Side-chain changes in a minibinder against ATP synthase subunit delta

An arginine stands at one end of a helical surface on the target, ATP synthase subunit delta from a Bacteroidota bacterium, with aromatic and aliphatic side chains stretching beyond it. The structures and binding effects described here are model predictions, and experiments might show something different.

Target sequence: MQGTRVASRYAKSFIDLTTEQGVFEEAYKDMKYILDTCKSNHDFDVFLKSPVIKSDKKQSVFKKLFEGKLNKVTDAFIHLMTGKRREIYLIEIAQEFVNQYKEKKKILTAIVTTANGIDEVTRKKVMEIVKGKGSNEVVLEEKINKNIIGGFILRVGDQQIDASIARKLNNLKRSFKESPFLKEI

Starting binder, 65 residues: SRLEERLAELMAIEDKTEEKLIILMLRILLKGEPPTEEEFNRKAALERKFQEVQEMIEEVKEALQ

Structure prediction before any mutation:
């Protein structure tokens, strides 16, 4: 409970900062490198979790272990965590970063399906919808499917908004089926 | 269920507050200079808010017991 939320906060902050600094992909490689280091050195987790090893000693070990291997922003992040005594969560933070990296890549890609191609009004609406979800960057992938008749279908990750004319017509058919008064007209 | 909704709201504020604080501290660290007065004051404000929200969370948790 407590460790999971802490790992999420640190991972989210690191994702946001590395995105702002333009080193998001480098940070992902760094987090993978840290996870691989844990796999190849079974004493690394014991070291991380030791309450008796002082923070400045852990700083020195991290500096030697990762010298020349990590982006400057990643080095600063590890330094900050160790000063706050959060280094015990380093592996959980790295795994959470990888998980959120994968999720962010999905959210950053928006697929817009239109019958005849996207216009500027629709593009603006779609970009506002996607940006409203807290995305820093949006990649718009346009698809054409004449079967939707008009409007658009927007998909971001596993979420979908169907604002197509085909759906509106189907909803109208259901409305007529559920209203006995329409038979009299 | 109002106390549970309040708890979830406070936990979201706690998360966002520490996220902002971590980012601010990283920016200060990366520039390699002492914090400006503005940075120092903002850091102190975020730390105070973080502590206050944590106290509110504990009060709501006690009320739920």
């Amino acid at each position: 409970m407590q460790g999971t939320r802490v790992a999420s906060r640190y991972a989210k902050s690191f994702i946001d900062l590395t995105t702002e600094q333009g080193v998001f992909e480098e940070a992902y490689k760094d987090m993978k490198y840290i996870l691989d280091t844990c796999k190849s050195n079974h004493d690394f987790d014991v070291f991380l979790k030791s309450p008796v090893i002082k923070s400045d000693k852990k700083q020195s070990v991290f500096k030697k272990l990762f010298e020349g291997k990590l982006n400057k922003v990643t080095d600063a992040f590890i330094h900050l965590m160790t000063g706050k005594r959060r280094e015990i969560y380093l592996i959980e933070i790295a795994q959470e970063f990888v998980n959120q990296y994968k999720e962010k890549k999905k959210i950053l890609t928006a697929i817009v399906t239109t019958a005849n191609g996207i216009d500027e009004v629709t593009r603006k609406k779609v970009m506002e919808i996607v940006k409203g979800k807290g995305s820093n960057e949006v990649v718009l992938e346009e698809k054409i499917n004449k079967n939707i008749i008009g409007g658009f279908i927007l998909r971001v990750g596993d979420q979908q908004i169907d604002a197509s004319i085909a759906r509106k017509l189907n909803n109208l058919k259901r409305s007529f089926k559920e209203s006995p008064f329409l038979k009299e007209i | 269920s109002r106390l549970e909704e309040r708890l979830a709201e406070l936990m979201a504020i706690e998360d966002k507050t520490e996220e902002k604080l971590i980012i601010l501290m990283l920016r200060i660290l990366l520039k390699g200079e002492p914090p400006t007065e503005e940075e120092f004051n903002r850091k102190a404000a975020l730390e105070r808010k973080f502590q206050e929200v944590q106290e509110m969370i504990e009060e709501v948790k006690e009320a739920l017991q």

The binder meets the target with its first helix, which holds every position changed below. Initially its Glu14, Asp15 and Glu18 form salt bridges with target Arg9, its Ile22 and Leu26 lie against largely nonpolar surface, and its Arg27 pairs with target Glu20. Each candidate is made from and compared with the working design, meaning the best so far, and its changes carry forward only if it takes over that role.

Candidate 1 changes Lys16 to Asp and Ile22 to Val. The lysine has no lasting contact with the target, while the isoleucine rests against target Tyr10 and Ser13. The pair is expected to reduce affinity greatly. No reliable bound structure emerges, although the shorter valine may cover the tyrosine less well.

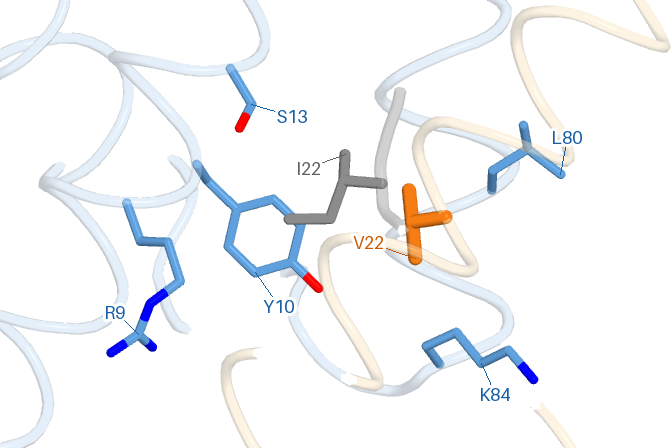
Binder Ile22 to Val is shown near target Tyr10, Ser13 and Leu80, with the old side chain gray, the new one orange and target residues blue. The close-ups each come from a single predicted structure, whose polar contacts are dashed; the text follows the consensus of the predictions, so the two can differ.

Candidate 2 combines Lys16 to Asp with Met25 to Gln, replacing a methionine that touches target Leu80. It is a far poorer predicted binder. Binder Asp16 finds no steady partner, while Gln25 keeps the leucine contact and adds a hydrogen bond to target Lys84. These contacts do not readily explain the loss.

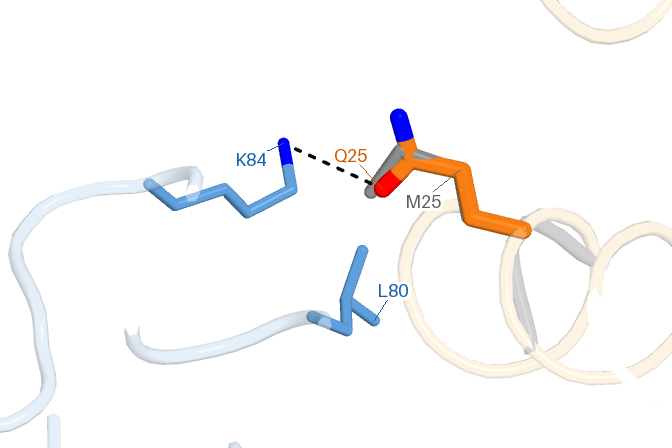
Binder Met25 to Gln is shown with target Leu80 and Lys84.

In candidate 3, Glu19 to Ala accompanies Met25 to Lys. The glutamate lies against target Arg9 and Lys12 and shares a backbone hydrogen bond with Ser13; the methionine meets target Leu80. Predicted affinity falls sharply, and the binder's placement becomes uncertain. Alanine offers less packing surface, and a lysine may be unwelcome near target Lys84.

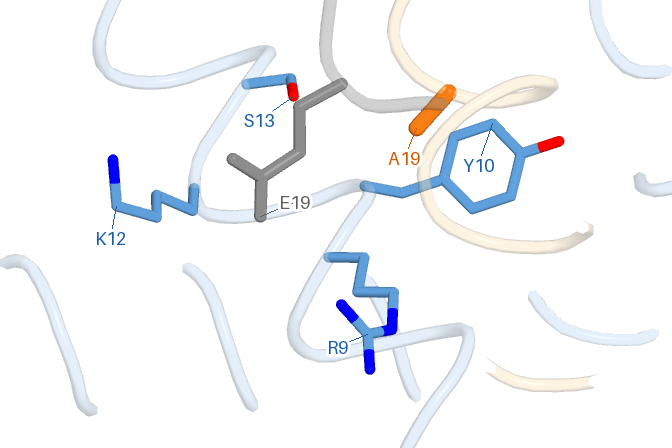
Binder Glu19 to Ala appears beside target Arg9, Lys12 and Ser13.

Candidate 4 changes Glu19 to Tyr and Ile22 to Phe, whose original side chains together cover target Arg9, Tyr10, Lys12 and Ser13. The result is a much poorer predicted binder, with no well-defined complex. Two rings a helical turn apart may be too bulky for the helices to approach closely.

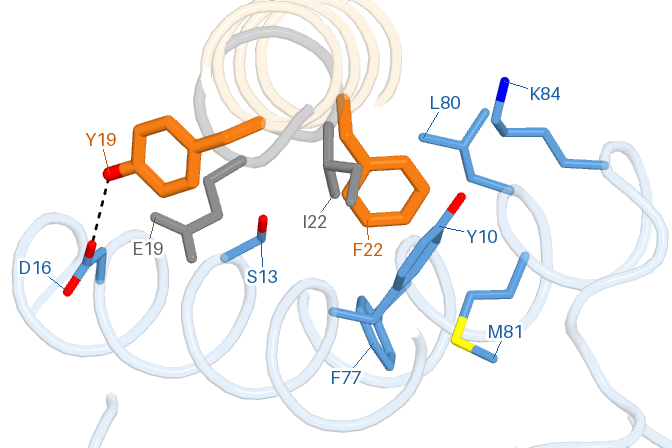
Binder Ile22 to Phe and Glu19 to Tyr are shown with target Tyr10, Ser13, Phe77 and Leu80.

Candidate 5 changes Met25 to Tyr and Leu26 to Lys. Both old residues touch target Leu80, and the leucine also reaches target Leu17, Ala76 and Phe77. These changes are expected to reduce affinity severely. The binder cannot be placed reliably, plausibly because burying a charge among those nonpolar residues is costly, though the tyrosine may contribute.

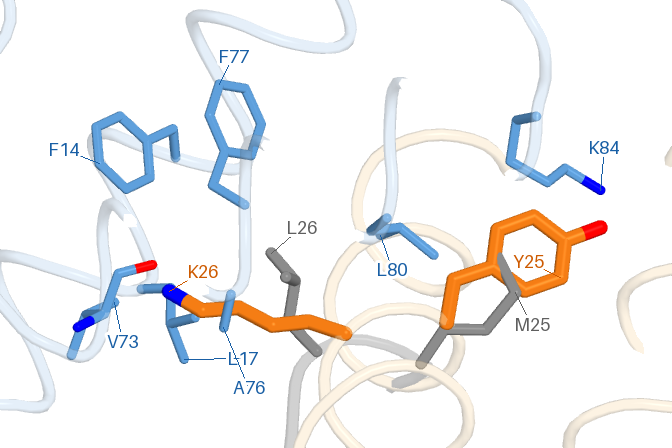
Binder Leu26 to Lys and Met25 to Tyr are overlaid on the working design's pose, near target Leu17, Phe77 and Leu80.

Candidate 6 carries Asp15 to Gln and Glu18 to Tyr. Both acids pair with target Arg9, and the aspartate also with target Arg5. It is a far poorer predicted binder and has no dependable bound geometry. Removing both charges may loosen this end of the helix without supplying another anchor.

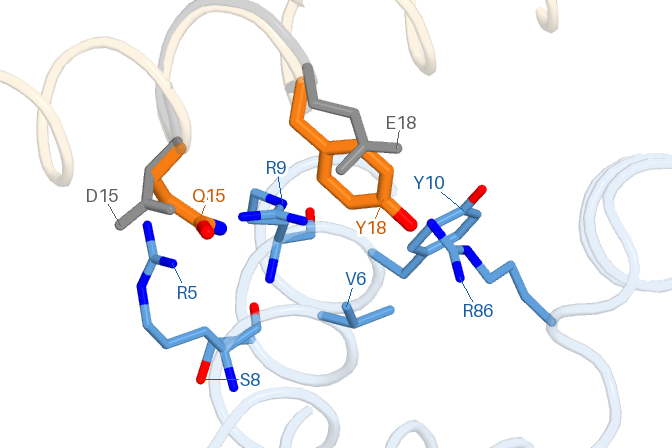
Binder Glu18 to Tyr and Asp15 to Gln are overlaid on the working design's pose, near target Arg5, Arg9 and Arg86.

Candidate 7 changes Asp15 to Trp, beside target Arg5 and Arg9, and Leu26 to Trp, in the nonpolar patch around target Phe77. A large reduction in affinity is expected. The new contacts are uncertain, but tryptophan cannot replace the aspartate's salt bridges and may overfill the leucine's space.

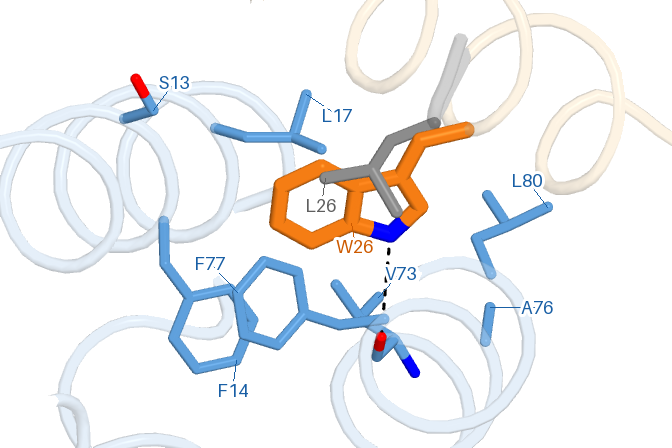
Binder Leu26 to Trp is shown among target Phe14, Leu17, Ala76, Phe77 and Leu80.

With Glu18 to Asp and Glu19 to Gly, candidate 8 alters two residues that lie against target Arg9. It is a much poorer predicted binder, lacking a clear docking position. Aspartate has less reach than glutamate, and glycine removes packing surface and tends to destabilize helices, so either could be responsible.

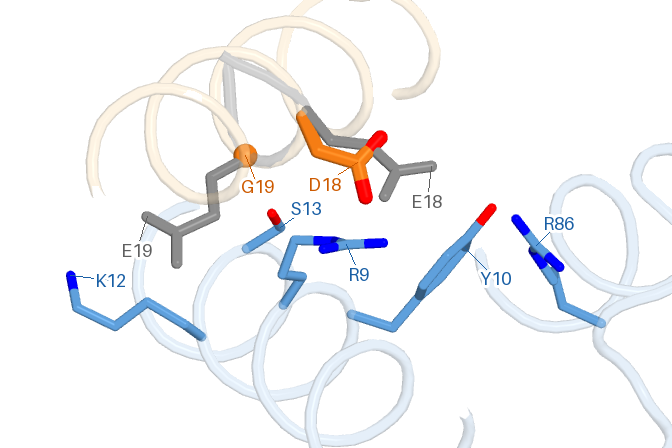
Binder Glu18 to Asp and Glu19 to Gly are overlaid on the working design's pose, near target Arg9, Lys12 and Ser13.

Candidate 9 changes Lys16 to Asp and Glu18 to Met. The lysine has no steady partner, and the glutamate forms a salt bridge with target Arg9. The pair is expected to enhance affinity greatly, and this becomes the working design. The binder shifts, so that its Asp16 and Glu19 pair with target Arg9 while its Met18 lies against target Lys84 and Arg86. Binder Asp15 gains contacts with target Val6 and Arg86, and binder Met11 and Glu14 release target Arg5. Methionine probably suits the long hydrocarbon stems of lysine and arginine, although neither change is tested alone.

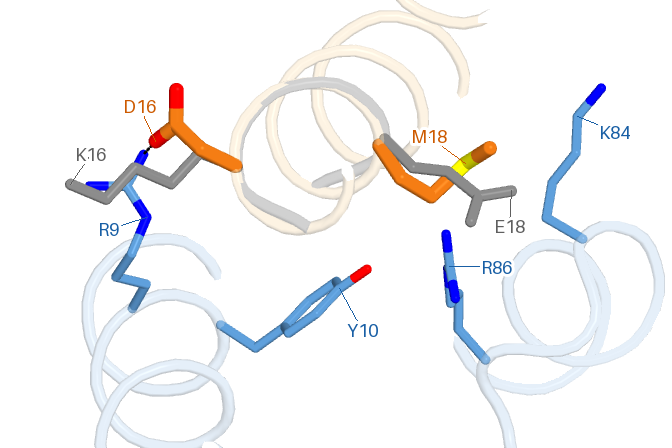
Binder Glu18 to Met and Lys16 to Asp are shown with target Arg9, Lys84 and Arg86, with the old binder overlaid on the new pose.

Candidate 10 changes Leu21 to Trp and Arg27 to Ser. The leucine only grazes target Lys84, whereas the arginine lies along target Leu17 and pairs with Glu20. Predicted affinity drops steeply. The binder moves: its Trp21 rests on target Lys84, Ser27 hardly reaches target Leu17, and Glu19 loses its salt bridge to target Arg9. Losing the arginine's packing and charge pair may outweigh anything the tryptophan adds.

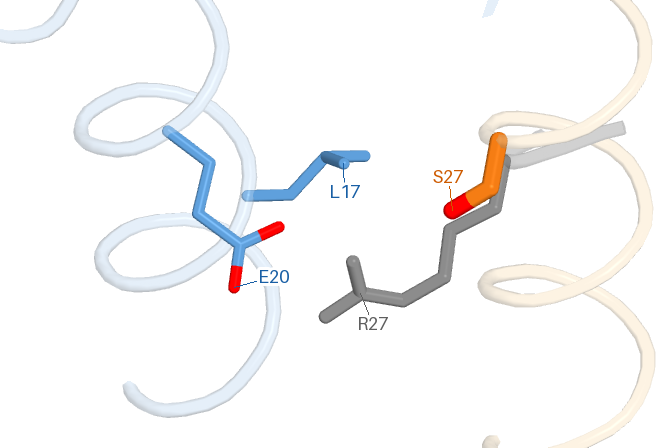
Binder Arg27 to Ser appears beside target Leu17 and Glu20.

Candidate 11 changes Met18 to Asp, against target Lys84 and Arg86, and Arg27 to His, against target Leu17 and Glu20. It is a far poorer predicted binder. Binder Asp18 forms salt bridges with both basic neighbours, but His27 only brushes the arginine's former partners. Binder Glu19 also loses its bridge to target Arg9, and binder Met25 its contact with target Lys84. The new charge pairs apparently cannot offset these losses.

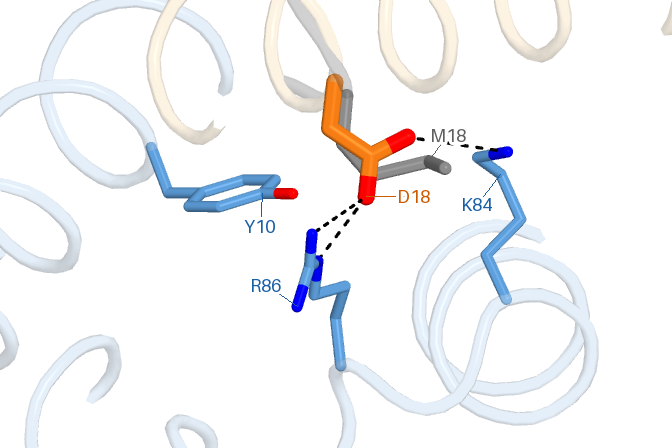
Binder Met18 to Asp is shown with target Tyr10, Lys84 and Arg86.

Candidate 12 replaces the same two residues, with the same initial partners, through Met18 to Lys and Arg27 to Leu. This is expected to reduce affinity greatly, and no trustworthy complex results. The lysine may be repelled by target Lys84 and Arg86, while leucine cannot pair with target Glu20.

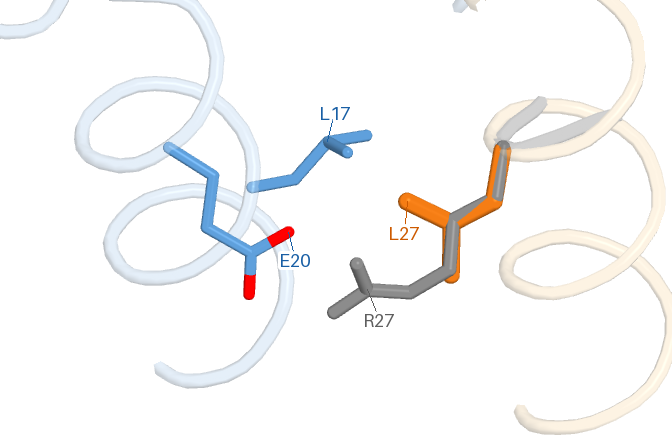
Binder Arg27 to Leu is overlaid on the working design's pose, near target Leu17 and Glu20.

Candidate 13 carries Glu19 to Gly and Leu26 to Arg. The glutamate now contacts target Arg9, Tyr10 and Ser13, and the leucine sits among target Phe14, Leu17, Ala76, Phe77 and Leu80. The outcome is a much poorer predicted binder whose position is unresolved. A more flexible helix and a charge in the nonpolar patch are both plausible causes.

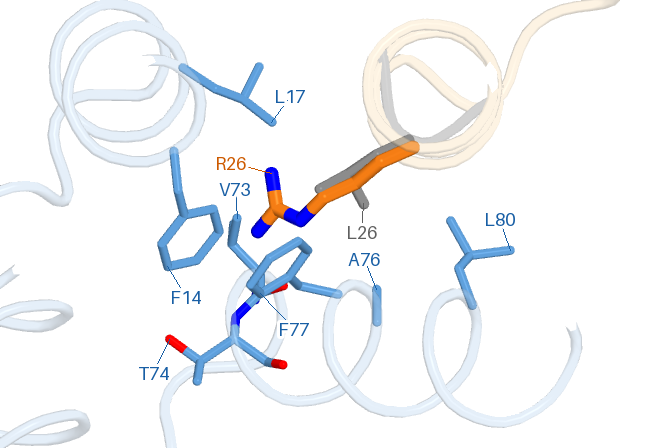
Binder Leu26 to Arg is overlaid on the working design's pose, near target Phe14, Leu17, Phe77 and Leu80.

Candidate 14 changes Glu19 to Val and Ile23 to Met. The glutamate makes a salt bridge with target Arg9 and a hydrogen bond with target Ser13, which the isoleucine also touches. It is a better predicted binder, and both changes enter the working design. Binder Val19 keeps the packing against target Arg9 and Tyr10, while Met23 extends past target Ser13 to Phe14 and Phe77. The added nonpolar contact seems to outweigh the lost polar bonds, which include the salt bridge from binder Asp15 to target Arg86.

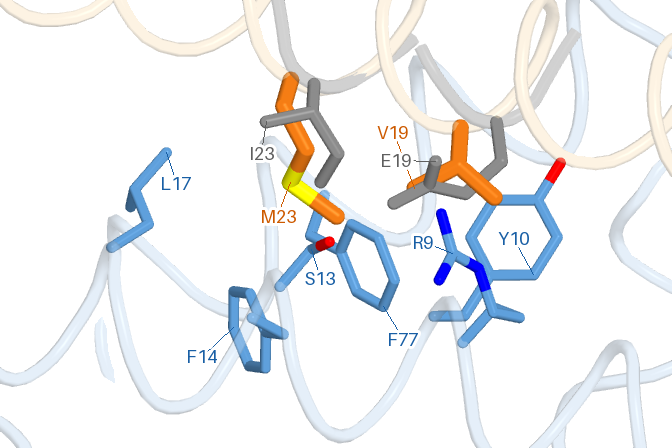
Binder Glu19 to Val and Ile23 to Met are shown with target Arg9, Tyr10, Ser13, Phe14 and Phe77.

Candidate 15 changes Met18 to Asp and Val19 to Tyr. The methionine touches target Lys84 and Arg86, and the valine target Arg9 and Tyr10. A large loss of affinity is predicted. The binder shifts, with Asp18 pairing with target Arg9 and Tyr19 meeting the target's Lys12, Ser13 and Asp16. The original contacts with target Arg5 return, while binder Ile22 leaves target Phe77 and Met81, suggesting a costly retreat from the nonpolar surface.

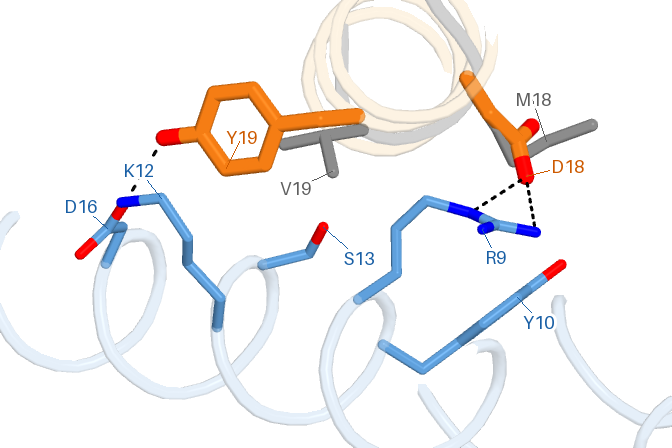
Binder Val19 to Tyr and Met18 to Asp are shown with target Arg9, Lys12, Ser13 and Asp16, with the old binder overlaid on the new pose.

Candidate 16 changes binder Met11 to Gln and Asp16 to Lys. The methionine just skims target Gln2, and the aspartate pairs with target Arg9. Predicted affinity is essentially unchanged, so the working design stays. Binder Gln11 remains peripheral, Lys16 lies against target Arg9 despite their like charges, and Met23 gains contact with target Leu17. The salt bridge at position 16 therefore appears dispensable, hinting that Met18 matters more in candidate 9.

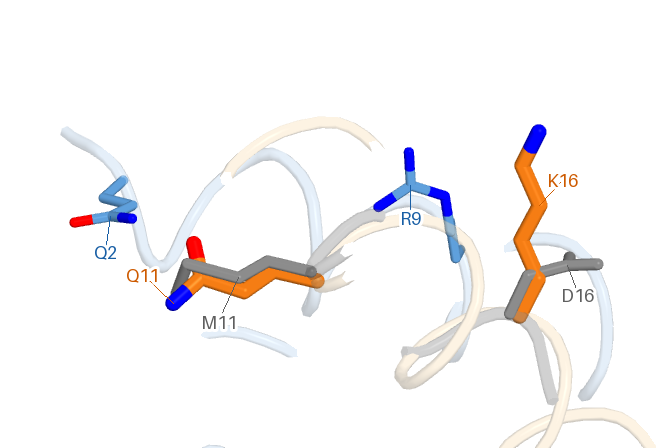
Binder Asp16 to Lys and Met11 to Gln appear beside target Gln2 and Arg9.

In candidate 17, binder Asp16 to Leu replaces a partner of target Arg9, and Leu26 to Lys replaces the residue nestled by target Phe14 and Phe77. It is a far poorer predicted binder, with no settled arrangement on the target. Since position 16 tolerates even charge reversal, lysine in the nonpolar patch is the likelier cause.

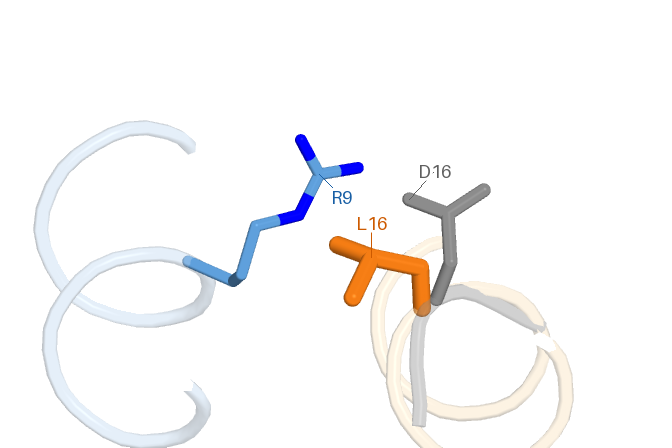
Binder Asp16 to Leu is overlaid on the working design's pose, near target Arg9.

Candidate 18 changes Val19 to Arg and Met23 to Ile. The valine touches target Arg9 and Tyr10, and the methionine target Ser13, Phe14 and Phe77. Together the changes are expected to reduce affinity sharply, and the new contacts cannot be assigned. Arginine may be repelled by target Arg9 and Lys12, while isoleucine probably falls short of the phenylalanines.

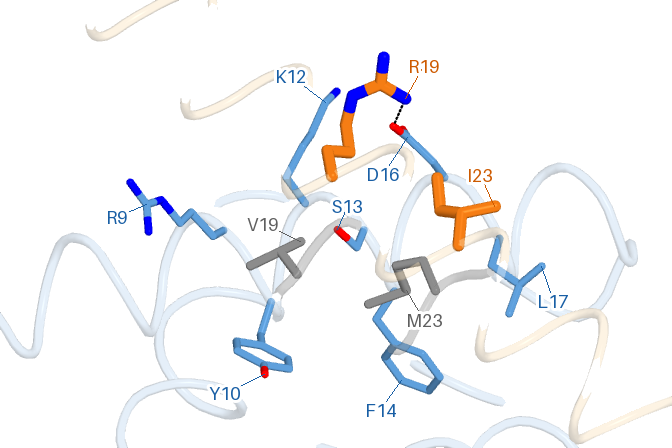
Binder Met23 to Ile and Val19 to Arg are shown with target Arg9, Tyr10, Lys12, Ser13 and Phe14.

The best design overall is candidate 14, a far better predicted binder than the start, with a confidently modelled interface. It carries Lys16 to Asp, Glu18 to Met, Glu19 to Val and Ile23 to Met.

Final sequence: SRLEERLAELMAIEDDTMVKLIMLMLRILLKGEPPTEEEFNRKAALERKFQEVQEMIEEVKEALQ

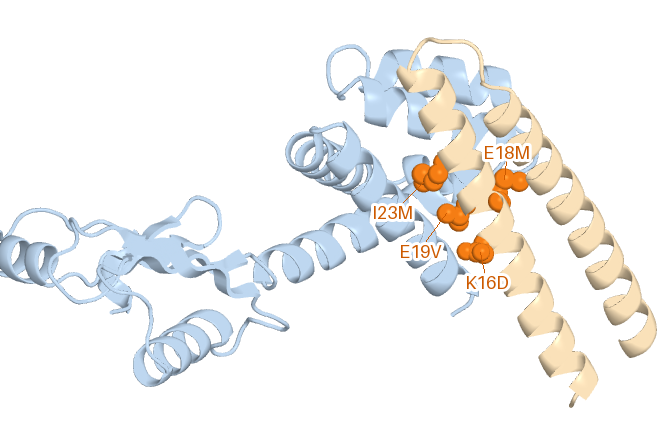
The whole final complex is shown with the target pale blue, the binder pale orange and the side chains that differ from the start as orange spheres.

For this target, the predictions favor a helix with a continuous face of medium-sized nonpolar side chains. Binder Leu26 fills the patch formed by target Phe14, Leu17, Ala76, Phe77 and Leu80. Binder Ile22 spans target Tyr10, Phe77 and Met81, and binder Met23 reaches both phenylalanines. Along the edges, the favored residues are a compact valine at 19 against target Arg9 and Tyr10, methionine at 18 against target Lys84 and Arg86, and methionine at 25 against target Leu80 and Lys84. Arginine at 27 supplies both packing and a charge partner for target Glu20, whereas binder positions 11 and 16 appear more permissive.

Because the changes come in pairs, preferences at single positions remain inferences. The predictions disfavor designs with a charge or tryptophan at binder position 26, valine or phenylalanine at 22, a polar replacement at 25, or no arginine at 27. They also disfavor very small, aromatic or basic residues at 19 and charged residues at 18, even where an acid there gains salt bridges.